# Mutating a nanobody against a Nostocaceae DNA polymerase

The target is a DNA-directed DNA polymerase from Nostocaceae, possibly a single domain of it: MQIANCYVQANRVRKSIGAETSFAQDLSDVGQMLQELEQITKIVEQRLDQHETRGRTLTLKVKFSDYHQITRSKTMLAPISELSTIFEIAKALFESIDLENRSIRLLGISLSNLDNAKQTQAIQLPLFQNGNIIF

The starting nanobody, numbered sequentially along its chain: QVQLVESGGGLVQAGGSLRLSCAASGITGIFYAMGWYRQAPGKERELVAGIGSRTGTTYYADSVKGRFTISRDNAKNTVYLQMNSLKPEDTAVYYCAAQRSIFSDYFYWGQGTQVTVSS

This is the structural model for those sequences.
């Protein structure tokens, strides 16, 4: 078995930290959607802590059952790291979206504009963790 | 009416220091966050530093880390930018910005103050 060589760029700075979940069955209940959003927020907050960094732009990603995808973003003057603040912003962005009685297939959250004060990182690759894609 | 008034800009030699101040008025509470943007001729406006009011959490652009320090005086509703080891590429108009809450759609902006670093 030959292991493929991965080119790793030393000294690359991580641009974002995020997580997203594709649902086995599309969600139509807003309560379930918000519960999933909260779980994704917990994953993202944990990853921010692991990387000792904070972002100041939060981006919500929603994919609908008809394959239409939208994003909404909010940029702050200071880094966002508290779990409750991340979720409050993500929830407000989500509530700003007119679902038009569509089901959702995917929810994602990412933090960008990271402070990067002490970060040195290799190439950022998507991973699976607890049924989520993290990046 | 909310006003942000910058001061402390000017001309300085490379390697020198300046301290910018931004005093906020016309508000009965504190802002969620305040910060400094800069815009050099022919370039886009960029965030240089930001500070959260409650947490004191700071952000610095990579180009200024270790040289600039943002700080805040909550009693005066004022934010400061201490700029050390200045370089010619730091030459720009510096704008104070303030964010009222985590839900704000807009920042409040000052009029800007010129910083010129001669080589």
């Amino acid at each position: 078995m030959q292991i493929a060589n991965c080119y790793v760029q030393a000294n690359r700075v991580r641009k974002s930290i995020g997580a997203e979940t594709s649902f086995a069955q599309d969600l139509s209940d807003v309560g379930q959607m918000l519960q999933e959003l909260e779980q994704i927020t917990k994953i993202v907050e944990q990853r921010l802590d692991q990387h000792e960094t904070r972002g100041r732009t939060l981006t919500l990603k929603v994919k609908f059952s008809d394959y239409h995808q939208i994003t909404r973003s909010k940029t702050m003057l200071a880094p966002i790291s508290e779990l409750s603040t991340i979720f409050e912003i993500a929830k407000a962005l989500f509530e700003s979206i007119d679902l038009e009685n569509r089901s959702i297939r995917l929810l994602g959250i990412s933090l960008s504009n990271l402070d990067n004060a002490k970060q040195t990182q290799a190439i950022q690759l998507p991973l699976f963790q607890n049924g989520n894609i993290i990046f | 009416q909310v006003q942000l008034v910058e001061s402390g800009g000017g001309l300085v030699q490379a390697g020198g220091s300046l301290r910018l101040s931004c005093a906020a008025s016309g508000i009965t509470g504190i802002f969620y966050a305040m910060g400094w943007y800069r815009q050099a001729p022919g370039k886009e406006r960029e965030l240089v530093a930001g500070i959260g009011s409650r947490t004191g959490t700071t952000y610095y652009a990579d180009s200024v880390k270790g040289r600039f320090t943002i700080s805040r005086d909550n009693a005066k509703n004022t934010v400061y930018l201490q700029m050390n080891s200045l370089k010619p590429e730091d030459t720009a108009v510096y704008y104070c910005a303030a964010q009222r809450s985590i839900f704000s759609d807009y920042f409040y902006w000052g009029q800007g103050t010129q910083v010129t670093v001669s080589s």

All structures and binding outcomes here were computed, not measured.

1. The G52A/T58S mutant was predicted to bind more strongly than the starting design. Both CDR2 residues lay at the edge of the interface: Ala52 only grazed the target's Ala78, as glycine had, while Ser58 brushed Pro79 and now Asp115 too. The binder's Lys65 gained a salt bridge to Asp115, which may have helped, though neither mutation was tested alone. This pair became the baseline.

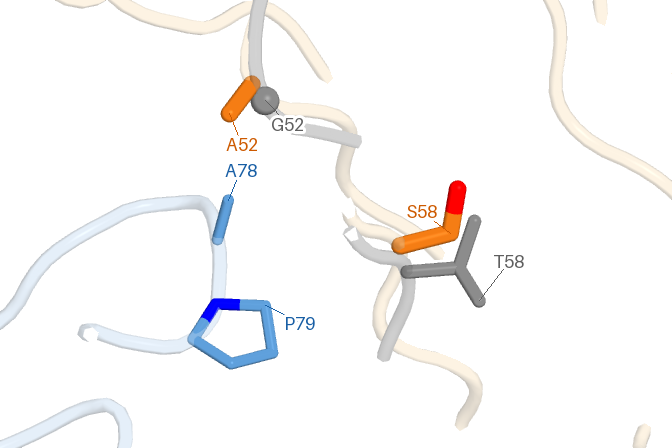
G52A and T58S near the target's Ala78 and Pro79, with old side chains in gray, new ones in orange and target residues in blue. Throughout, dashed lines are the polar contacts of just the one model drawn; a bond that most other predictions lack is treated as absent in the text.

2. Y32R/G50S/Y59N/D105H fell far below the baseline in predicted binding, and no reliable complex emerged. Tyr32 had rested on the target's Met76, Gly50 beside Leu77 and Ala78, and Tyr59 against Arg56 and Pro79, while Asp105 had paired with Lys74. Replacing two aromatic rings and an acid at once may have removed too much support.

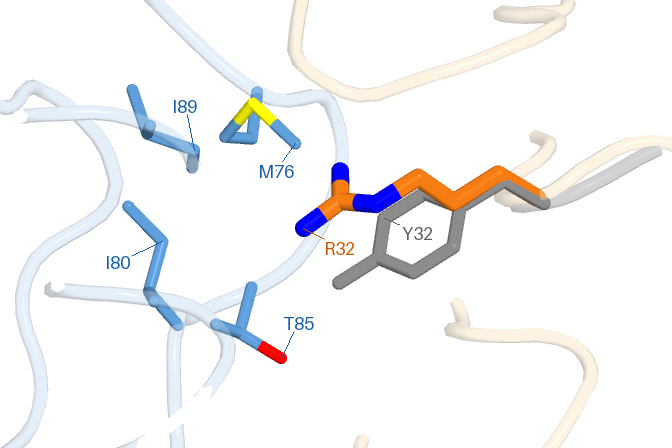
Y32R overlaid on the baseline pose, with the target's Met76, Ile80, Thr85 and Ile89.

3. Compared with the baseline, Y59W produced equivalent predicted binding. The larger CDR2 ring kept tyrosine's contacts with the target's Arg56 and Pro79, reached Asp115 and hydrogen-bonded to the Asn113 backbone. The binder's Lys65 lost its salt bridge, perhaps cancelling those gains. The baseline kept Tyr59.

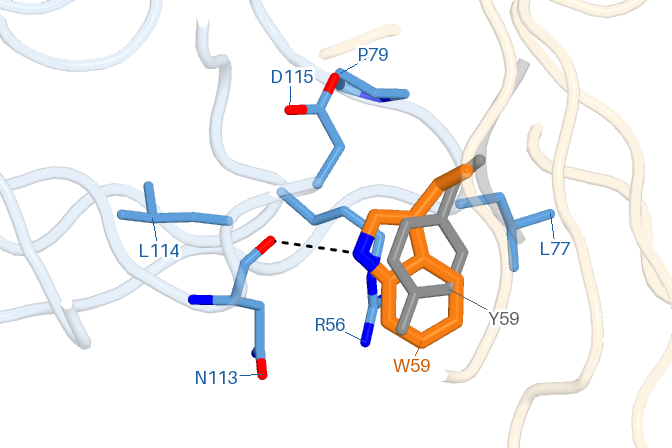
Y59W among the target's Arg56, Pro79, Asn113 and Asp115.

4. Predicted affinity decreased after F31L/T57S/S58A/Q99E, and the mutant was dropped. Position 31 had no lasting contact either way, position 58 stayed peripheral, and Ser57 traded packing on the target's Pro79 for hydrogen bonds to its backbone and to the target's Arg54. In CDR3, Glu99 formed a salt bridge with Lys74 while the binder's Asp105 lost its own. Binder residues 32, 99 and 102 all stopped packing on Met76, so the new polar contacts may not have repaid the lost hydrophobic ones.

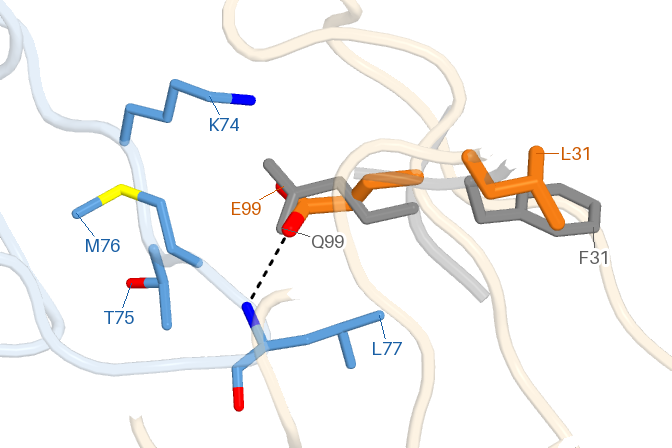
Q99E and F31L, shown with the target's strand and loop from Lys74 to Leu77.

5. F107R appeared to bind far less strongly than the baseline in the prediction, which found no dependable pose. Phe107 in CDR3 had packed against the target's Leu77, a natural hydrophobic partner. A flexible, charged side chain evidently could not stand in for it in this background, and the phenylalanine stayed.

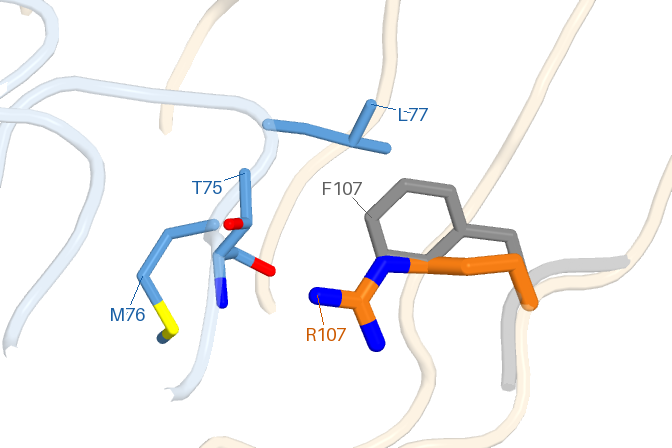
F107R overlaid on the baseline pose beside the target's Thr75, Met76 and Leu77.

6. Y32A/I51F/T57D/S104G underperformed the baseline by a wide predicted margin. Asp57 gained a salt bridge to the target's Arg54 and a hydrogen bond to Ser81, Phe51 remained marginal, and Gly104 preserved the backbone bond to Lys74. However, Ala32 no longer reached Met76, and the binder lost the packing of Tyr59 on Pro79 and Ala97 on Leu77, along with Asp105's salt bridge. Those losses probably outweighed the additions.

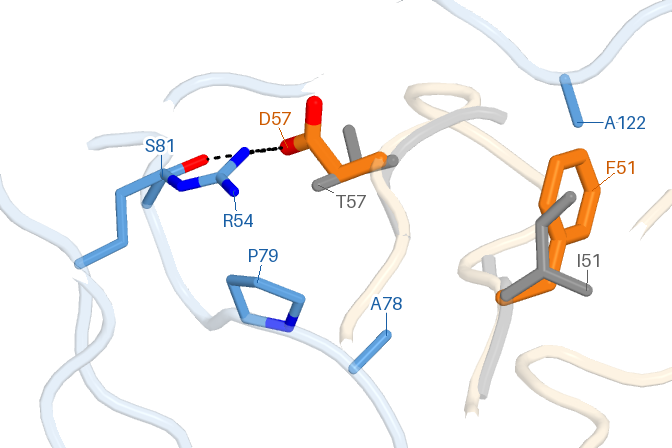
T57D and I51F near the target's Arg54, Ala78, Pro79 and Ser81, with the baseline overlaid on the mutant's pose.

7. D105T produced much looser predicted binding than the baseline. Aspartate at this CDR3 position had formed a salt bridge with the target's Lys74, which neutral threonine hardly reached. The binder's Leu47 and Ile102 also lost their packing on Leu77 and Ile89, respectively. Since only one residue changed, this was good evidence that the charge pair helped seat the wider interface.

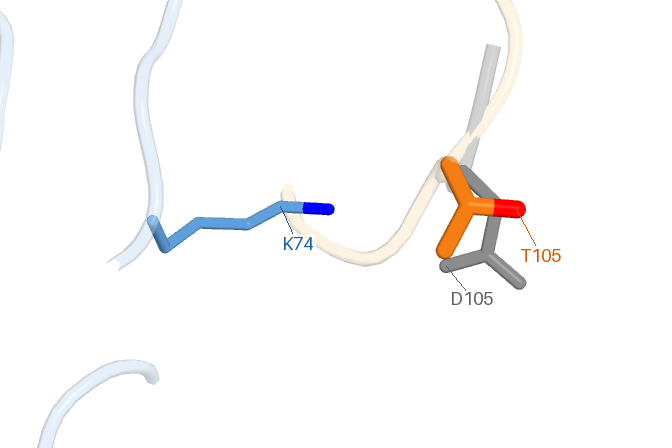
D105T beside the target's Lys74, with the baseline overlaid on the mutant's pose.

8. Following T55S/S58T/Q99E/F107Y, computed affinity dropped sharply. Locally, the changes looked benign: Ser55 hydrogen-bonded to the target's Ser81, Thr58 still skimmed Pro79, Glu99 kept glutamine's contacts, and Tyr107 stayed on Leu77 while bonding to the Thr75 backbone. But the salt bridges from the binder's Lys65 and Asp105 vanished, as did Phe103's packing on Glu88. Both mutants carrying Glu99 had now lost the Asp105 bridge, hinting that a second acid nearby disturbed it.

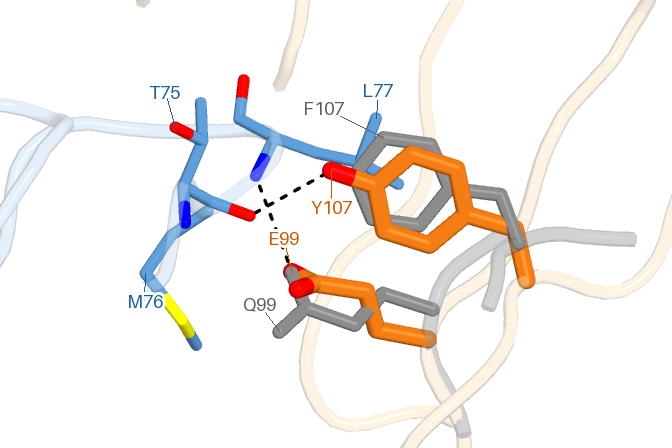
Q99E and F107Y beside the target's Thr75, Met76 and Leu77.

9. The Y59H mutant was expected to bind less strongly than the baseline. Histidine packed on the target's Arg56 and Pro79 just as tyrosine had, although the framework's Leu47 slipped off Leu77. These contacts did not clearly explain the decline, and Tyr59 remained.

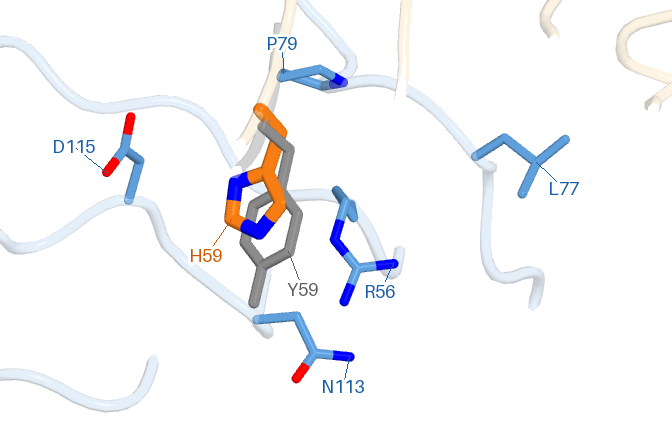
Y59H with the target's Arg56, Leu77 and Pro79.

10. A52I/F107L performed far worse than the baseline in the model and gave no credible complex. Isoleucine added branched bulk where alanine had just met the target's Ala78, and leucine replaced the ring lying on Leu77. Crowding in CDR2 or a poorer fit in CDR3 could have been responsible.

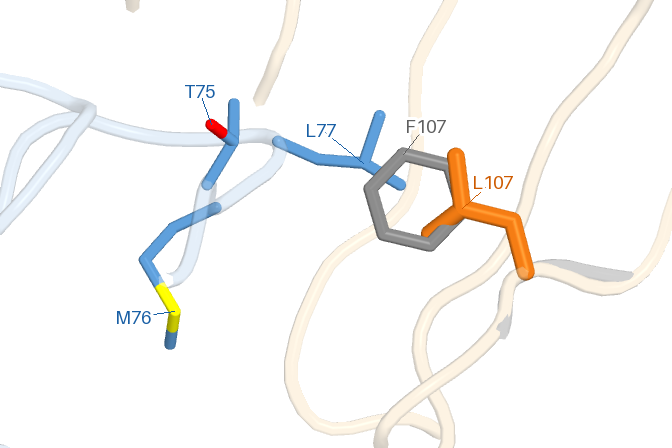
F107L overlaid on the baseline pose, next to the target's Thr75, Met76 and Leu77.

11. T57S/R100E left predicted binding level with the baseline. Without threonine's methyl group, Ser57 only brushed the target's Pro79, and the binder's Leu47 lost its packing on Leu77. Position 100 held no stable target contact with either charge, which probably explains why the reversal was tolerated. Neither mutation was kept.

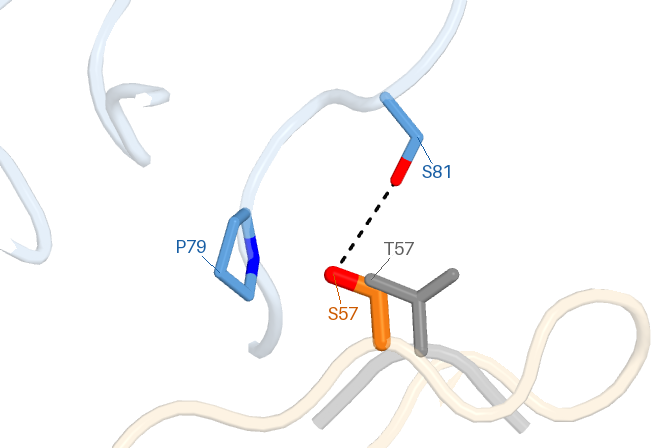
T57S near the target's Pro79 and Ser81.

12. With Y59D, predicted affinity increased over the baseline. Aspartate gave up tyrosine's packing on the target's Arg56 and lay against Pro79 and Asp115, while the binder lost the Leu47 contact with Leu77 and the Lys65 salt bridge. The contacts did not account for the gain, especially with two acids side by side, but they suggested that the Lys65 bridge was dispensable. Asp59 joined Ala52 and Ser58 in the baseline.

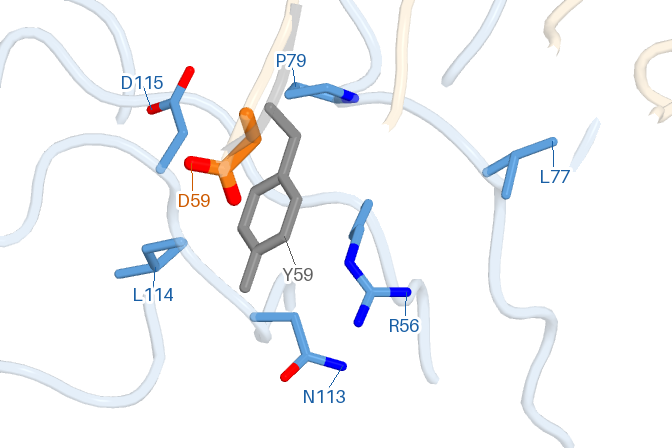
Y59D among the target's Arg56, Pro79 and Asp115.

13. The F103Y/F107R mutant was predicted to bind much less strongly than the new baseline, and could not be placed reliably. Phe103 in CDR3 had packed on Glu88 and Ala92 in the target's helix, and Phe107 on Leu77. The result echoed F107R alone, so it said little about the added hydroxyl at 103.

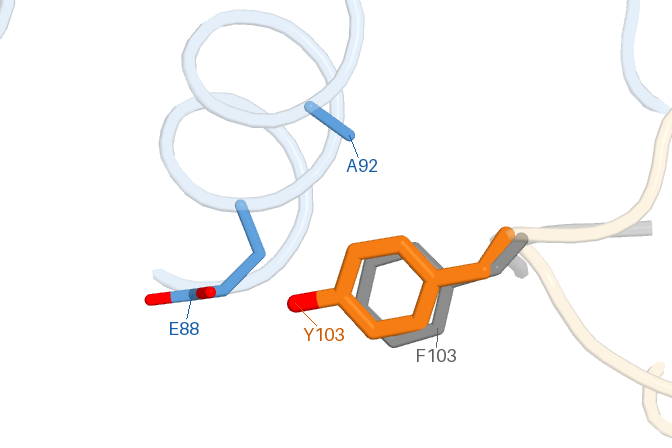
F103Y overlaid on the baseline pose, with the target's Glu88 and Ala92.

14. D59W/S101N/F103Y/F107R outperformed the baseline in predicted binding. Trp59 packed on the target's Arg56, Pro79 and Asp115 and hydrogen-bonded to the backbones of Asn113 and Leu114. Tyr103 stayed on Ala92 and made a backbone bond to Lys74, while the binder's Ser104 lost one. Arg107 lay on Leu77 and bonded to the Thr75 backbone, although Ala33 and Ala97 no longer packed on Leu77. Asn101, like serine, had no lasting contact. The only differences from the previous mutant were Trp59 and Asn101, so one or both apparently made the other two mutations workable. All four entered the baseline.

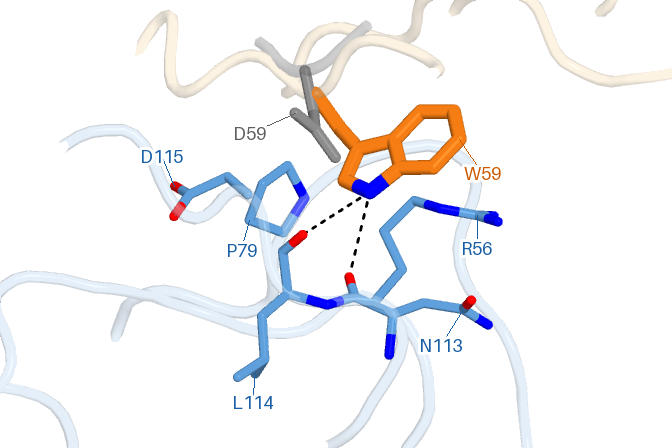
D59W against the target's Arg56, Pro79, Asn113, Leu114 and Asp115.

15. Against that baseline, I51V/T55P/Y103E/R107N produced far looser predicted binding. Val51 and Pro55 altered residues that had scarcely met the target. Glu103, however, replaced a ring on Ala92 with a negative charge close to the target's Glu88, a likely repulsion, and the short Asn107 only grazed Leu77. The binder also lost Asp105's salt bridge, Thr57's packing and Trp59's bond to Asn113, despite regaining the two alanine contacts with Leu77.

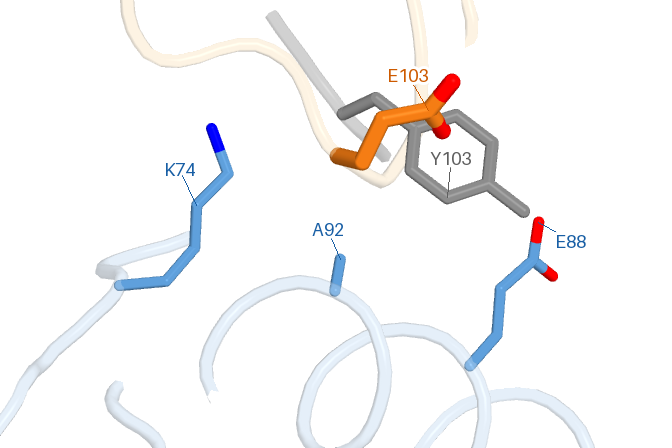
Y103E near the target's Lys74, Glu88 and Ala92.

16. Modelled affinity fell steeply after G50Y/R54L/T55I/T57L, with no trustworthy pose. In CDR2, Gly50 had sat beside the target's Leu77 and Ala78, the binder's Arg54 had paired with Glu82, Thr55 had skimmed Ser81, and Thr57 had packed on Pro79. The mutations removed a salt bridge and added hydrophobic bulk along this loop, and either could have been the problem.

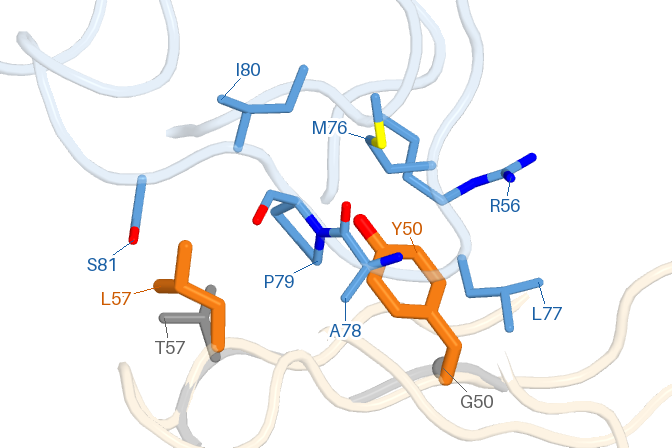
T57L and G50Y overlaid on the baseline pose, with the target's Arg56 and residues Met76 to Ser81.

The best design was mutant 14, which carried G52A/T58S/Y59W/S101N/F103Y/F107R relative to the start. It had a confidently modelled interface and was predicted to bind far better than the original nanobody.

Final sequence: QVQLVESGGGLVQAGGSLRLSCAASGITGIFYAMGWYRQAPGKERELVAGIASRTGTSWYADSVKGRFTISRDNAKNTVYLQMNSLKPEDTAVYYCAAQRNIYSDYRYWGQGTQVTVSS

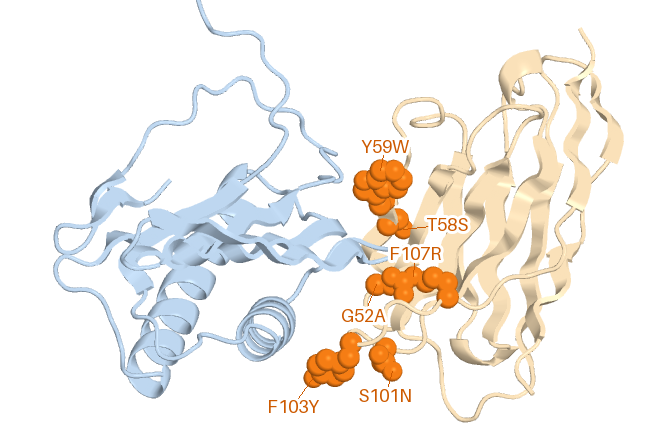
The final complex, with the target in pale blue, the binder in pale orange and the mutated side chains as orange spheres.

The predictions favor a binder that covers the target's Met76 and Leu77, here through Tyr32, Tyr37, Leu47, Gln99 and Arg107, and offers Lys74 an acid at position 105, the clearest single requirement. Along the target's helix, they favor hydrophobic Ile102 and an aromatic ring at 103. In CDR2, the best design kept Arg54 paired with the target's Glu82, Thr57 on Pro79 and small residues at 50 and 52.

Positions 59 and 107 depended on context. Tryptophan at 59 was neutral alone and aspartate helped, while arginine at 107 worked only alongside Trp59, Asn101 and Tyr103. The predictions argue against removing Asp105 and, less directly because these mutations came in groups, against acids at 99 or 103, loss of the ring at 32, and extra bulk at 50 or 52.